# Substitutions in a minibinder against an Smr domain-containing protein

Target, an Smr domain-containing protein (possibly a single domain of it): MKKLFFRLPPLDLHGITYAEVQQLVEDYVLENQAYLPLQIITGNSPGMKNRVTKCLKEHGFSYQIGDKYNKGYIAVLK

Starting minibinder, 78 residues: MSEEEIRERLLEIVREVKRILRLILERIRRAAREEVNRRLPGASEEERAAALDRVEEPRRAVLRRVWERLNEIERELQ

The site on the target is mostly helical and strongly acidic. One stretch presents E20, Q23, E26, D27 and E31 along with the hydrophobic L30, followed by Q33 in a loop. Another runs from the helical E58 and H59 into a loop at G60 and F61.

The binder meets this surface with two helices. Helix 1 supplies R19, R22, R29 and R33, among others, and helix 2 supplies L52, R60 and W67. All structures and binding outcomes described here come from computational prediction, and none has been measured.

## W67->F

This substitution in helix 2 is predicted to make binding worse than in the starting design. The binder's W67 lies against target H59 and G60 and hydrogen-bonds to the backbone of target E58. Phenylalanine has a smaller ring and no hydrogen-bond donor. It may fit this spot less well, but the mutant cannot be placed reliably on the target, so the cause is uncertain. W67 stays.

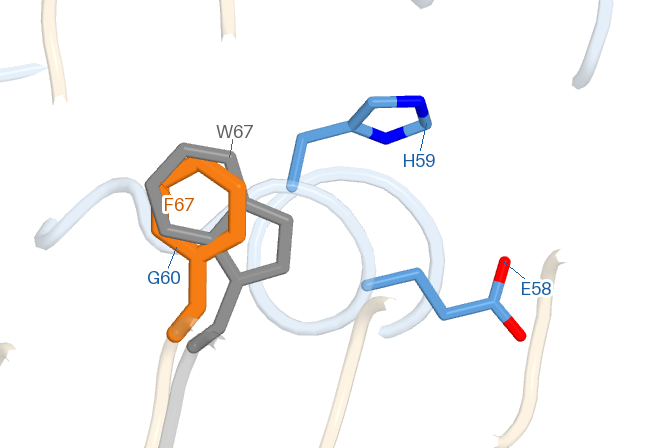
W67->F laid onto the earlier design's pose, with the old side chain in gray, the new one in orange and target E58, H59 and G60 in blue. Throughout, dashed lines are the polar contacts of just the one model drawn; a bond that most other predictions lack is treated as absent in the text.

## R22->L

Leucine at position 22 of helix 1 is expected to hurt. The binder's R22 rests against target L30, Q33 and F61 while hydrogen-bonding to the target backbone at H59 and G60. Leucine offers hydrocarbon surface but lacks the reach and the polar tip, which may explain why no dependable binding mode emerges. The starting design is retained.

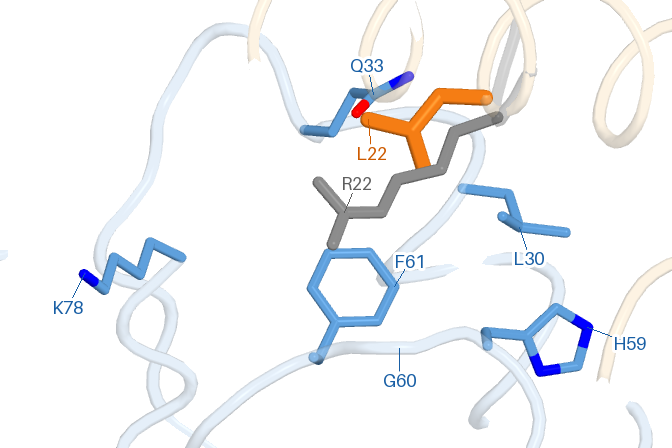
R22->L laid onto the earlier pose, among target L30, Q33, H59, G60 and F61.

## A49->R

The A49->R mutant is predicted to bind better than the starting design. The small alanine in helix 2 only grazes target A19, E20 and Q23. Arginine lies along target E20 and Q23 and forms a salt bridge with E20, so the gain plausibly comes from added contact and complementary charge. Elsewhere, binder R59 gains a salt bridge to target E26, and binder R29 loses a hydrogen bond to target Q23. This becomes the best design so far.

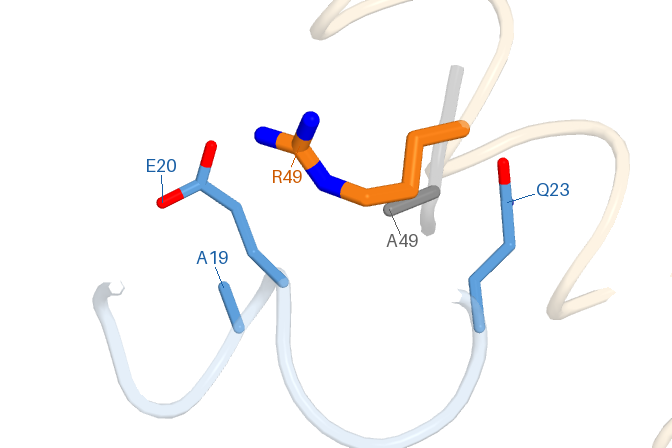
A49->R beside target A19, E20 and Q23.

## R59->M

Added to the R49 design, R59->M is predicted to be deleterious. The binder's R59, in helix 2, pairs with the charge of target E26 and hydrogen-bonds to target H59. Methionine is long and flexible but uncharged, and the modelled complex becomes uncertain. Losing those polar interactions is a possible cause, and R59 is kept.

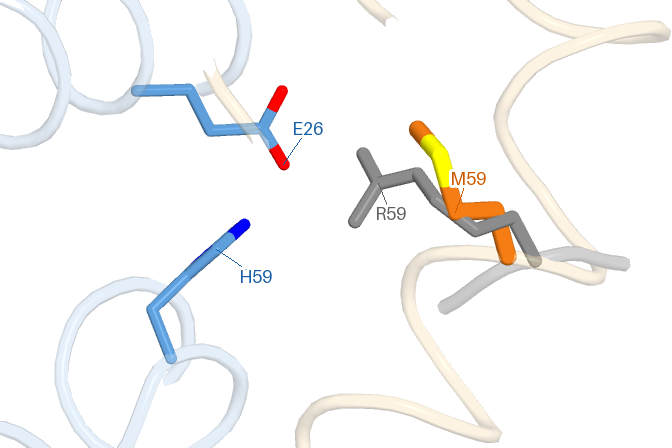
R59->M laid onto the earlier pose, with target E26 and H59.

## R22->Y

Tyrosine at binder position 22 is predicted to destabilize the complex severely. Arginine's slender chain contacts target L30, Q33 and F61 while its tip reaches the backbone of H59 and G60. A rigid ring with a single hydroxyl probably cannot do both jobs. The mutant has no trustworthy placement and is dropped.

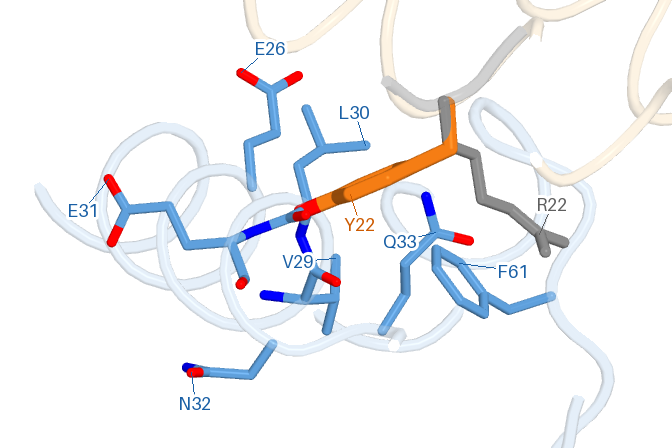
R22->Y laid onto the earlier pose, with target residues including L30, Q33 and F61.

## R19->Q

This helix 1 substitution is predicted to be neutral. Binder R19 makes a backbone hydrogen bond with target Q33, whereas glutamine only brushes that residue. The salt bridge from binder R59 to target E26 also disappears, suggesting that neither interaction is essential. With no gain, the best design so far still carries A49->R alone.

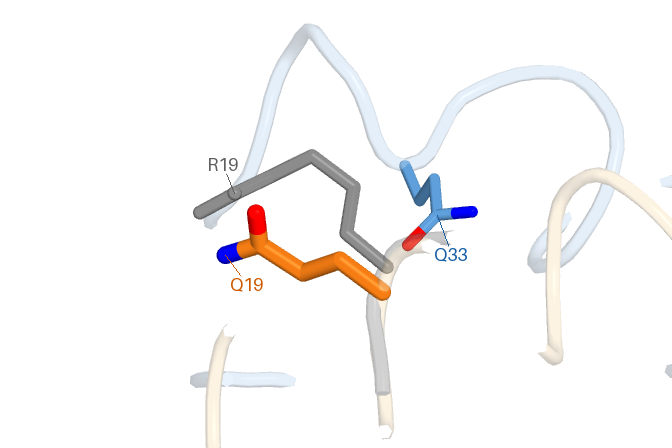
R19->Q next to target Q33.

## L23->I

The L23->I mutant is predicted to bind worse and is set aside. Binder L23, in helix 1, has only glancing contact with target Q33, and the mutant's position on the target is unresolved, so contacts do not explain the result. One possibility is that isoleucine, which branches at its beta carbon, suits the helix less well.

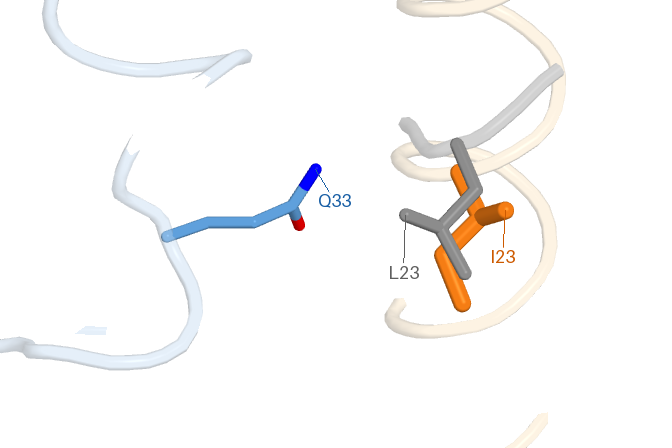
L23->I next to target Q33.

## W67->S

Serine at binder position 67 is expected to hurt. In the best design so far, tryptophan covers target E58, H59 and G60 and hydrogen-bonds to the E58 backbone. The small, polar serine probably leaves this patch uncovered, although the predicted arrangement is too uncertain to confirm it. Tryptophan remains.

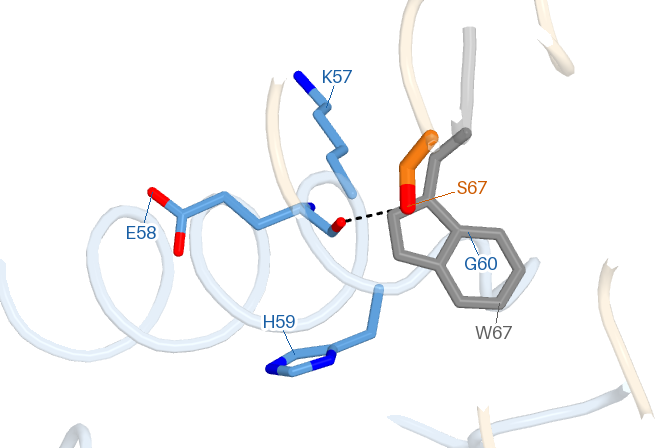
W67->S with target K57, E58, H59 and G60.

## R19->Y

Tyrosine at binder position 19 is predicted to be advantageous. The backbone hydrogen bond from R19 to target Q33 goes, and tyrosine makes no lasting target contact, so its own contacts do not account for the gain.

The binder does shift. Its R22 gains a backbone hydrogen bond with target Q33, and its R33 gains a salt bridge with target E31. Binder R15 moves away from the like charge of target K78, while binder K18 loses a hydrogen bond to the backbone of target G60. The benefit may therefore be indirect. The best design so far is now A49->R + R19->Y.

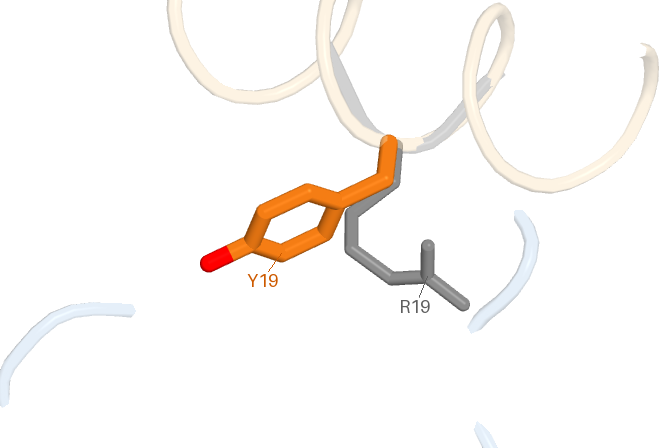
R19->Y with the old binder laid onto the new pose and no target residue close enough to be drawn.

## W67->Y

In this new background, W67->Y is predicted to be damaging. Binder W67 now touches only target H59, while tyrosine touches both H59 and G60. The binder moves again, and its R22 trades a hydrogen bond to target Q33 for one to the H59 backbone. Binder R60 also loses a hydrogen bond to target Q23. These mixed changes give no clear cause, and the substitution is not kept.

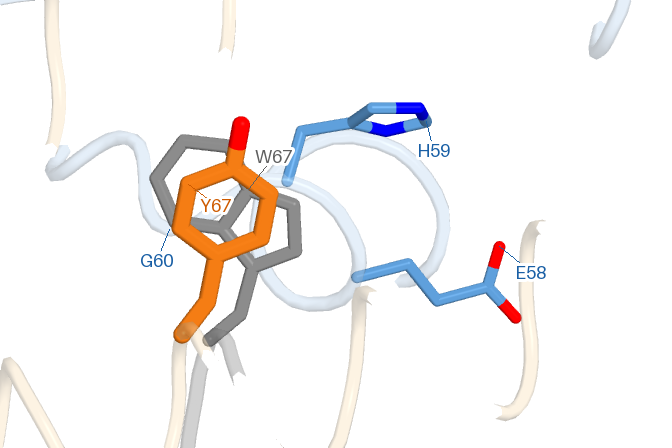
W67->Y with the old binder laid onto the new pose, near target E58, H59 and G60.

## W67->L

Leucine at the same position is predicted to be tolerated, with about the same outcome as tryptophan. It preserves the contact with target H59. As the binder shifts, its K18 and Y19 pick up hydrogen bonds with target G60 and Q33, respectively, while its R33 loses the salt bridge to target E31.

Position 67 thus appears to need neither a ring nor a hydrogen-bond donor in this background. Since phenylalanine, serine and tyrosine all fare worse, the particular shape of a hydrophobic side chain may matter. W67 is carried forward.

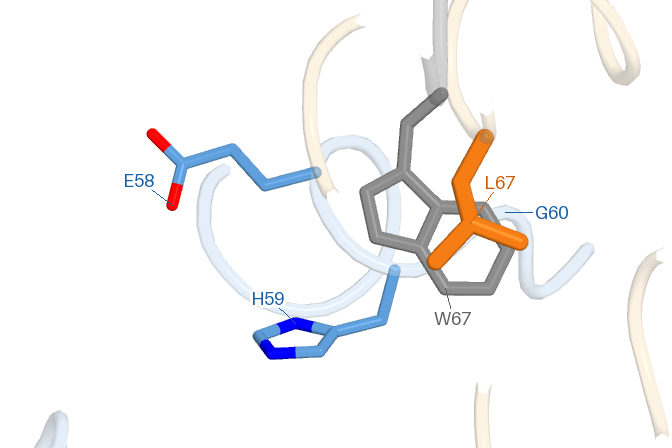
W67->L with the old binder laid onto the new pose, near target E58, H59 and G60.

## R22->Y alongside Y19

With Y19 present, R22->Y is again predicted to be highly deleterious. Here binder R22 sits against target L30 and F61 and hydrogen-bonds to target Q33 and the G60 backbone. Tyrosine yields no credible complex, suggesting that the preference for arginine survives the binder's shift. R22 stays.

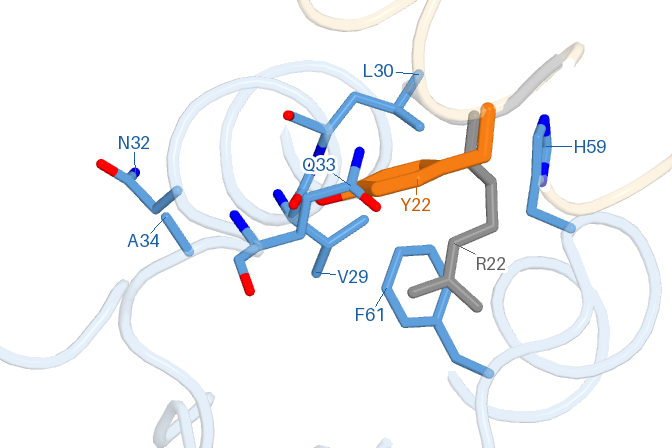
R22->Y laid onto the earlier pose, with target residues including L30, Q33, H59 and F61.

## R29->M

The R29->M mutant is predicted to bind far worse than the best design so far. From helix 1, R29 lies across target D27 and L30 and forms a salt bridge with D27. Methionine could imitate the nonpolar part of that contact, so the missing charge is the likelier problem. The mutant cannot be positioned with confidence and is discarded.

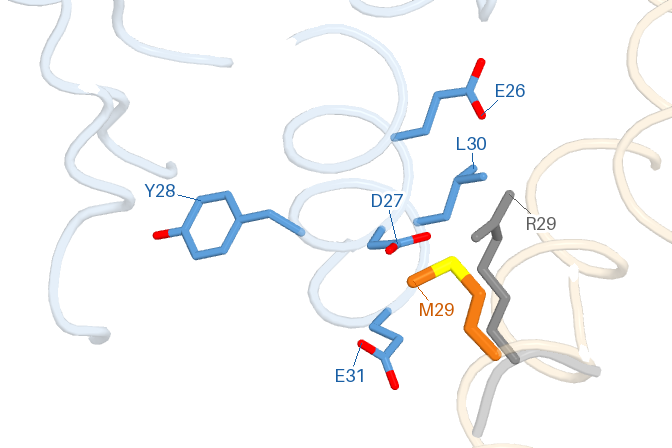
R29->M laid onto the earlier pose, with target E26, D27, Y28, L30 and E31.

## R33->G

Glycine at binder position 33 is expected to hurt greatly. R33, one turn along helix 1 from R29, leans on target E31 and forms a salt bridge with it. Glycine removes the side chain and also tends to loosen helices. Either effect could explain the lack of a reliable complex, and this mutant cannot separate them. R33 is retained.

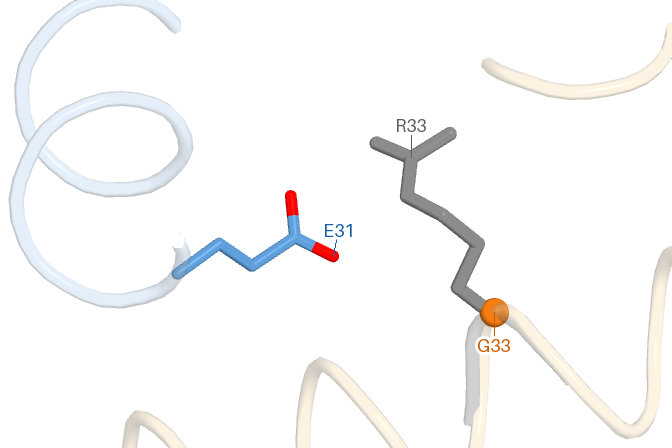
R33->G laid onto the earlier pose, beside target E31.

## L23->T

Threonine at binder position 23 is predicted to destabilize the complex, so leucine stays. Both residues merely skim target Q33, leaving the contacts uninformative. Threonine shares isoleucine's beta branching, which supports the idea that L23 matters to the binder's own structure.

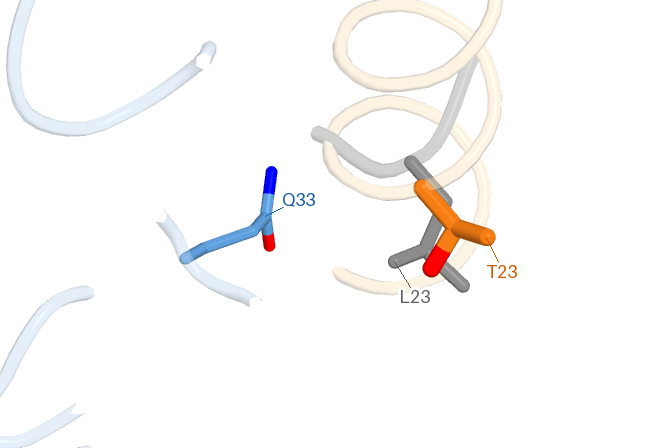
L23->T next to target Q33.

## E56->Y

This helix 2 substitution is predicted to be strongly beneficial. Binder E56 has no consistent contact with the target, whereas tyrosine settles against target E26 and H59 and hydrogen-bonds to H59. It also removes a negative charge near an acidic surface, and both changes may contribute.

The binder repositions, bringing its R15 against target K78 and letting its K18 hydrogen-bond to the target backbone at G60 and K78. The binder's own E26 leaves target E31 and Q33, and its R22 loses a backbone hydrogen bond with Q33. The substitution is kept.

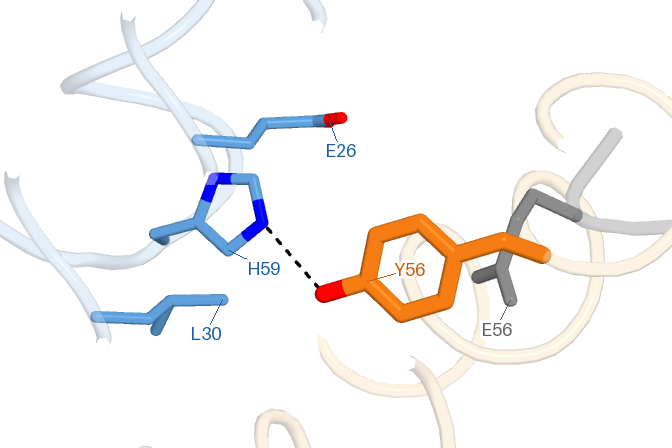
E56->Y with the old binder laid onto the new pose, near target E26, L30 and H59.

## R19->Y + A49->R + E56->Y

The best design overall combines these three substitutions. It is predicted to bind far better than the starting design, and its interface is modelled with confidence.

Final sequence: MSEEEIRERLLEIVREVKYILRLILERIRRAAREEVNRRLPGASEEERRAALDRVYEPRRAVLRRVWERLNEIERELQ

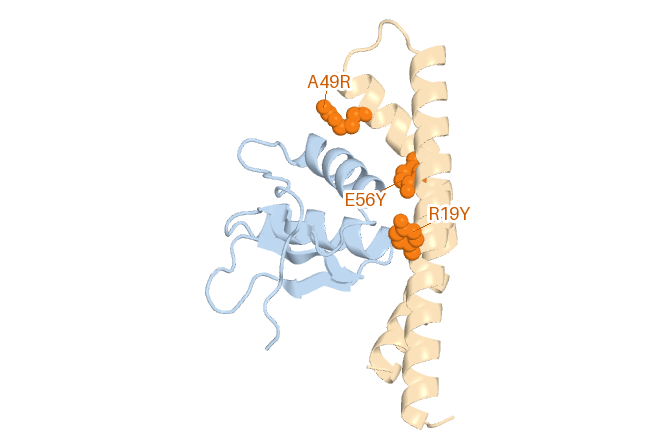
The whole final complex, with the target in pale blue, the binder in pale orange and the side chains that differ from the start as orange spheres.

## What this target wants from a binder

The predictions favor long, positively charged side chains facing the target's acidic helices. In the final complex, binder R29 pairs with target E26 and D27, binder R33 with target D27, and binder R60 (never varied) with target E26 and E58. Arginine is also favored at binder positions 49 and 59, although their earlier salt bridges do not persist. At binder position 22, arginine appears to suit the site because it combines contact with target L30 and F61 with hydrogen bonds to the target backbone.

Tyrosine is favored at binder position 56, where it meets target E26 and H59 and gives the largest predicted gain. It is also favored at position 19, which ends up against target Q33. Binder position 67 does best with tryptophan or leucine against target H59.

The predictions argue against replacing binder R22, R29, R33 or R59 with the uncharged residues tried. They also disfavor beta-branched residues in place of binder L23, and phenylalanine, tyrosine or serine at position 67.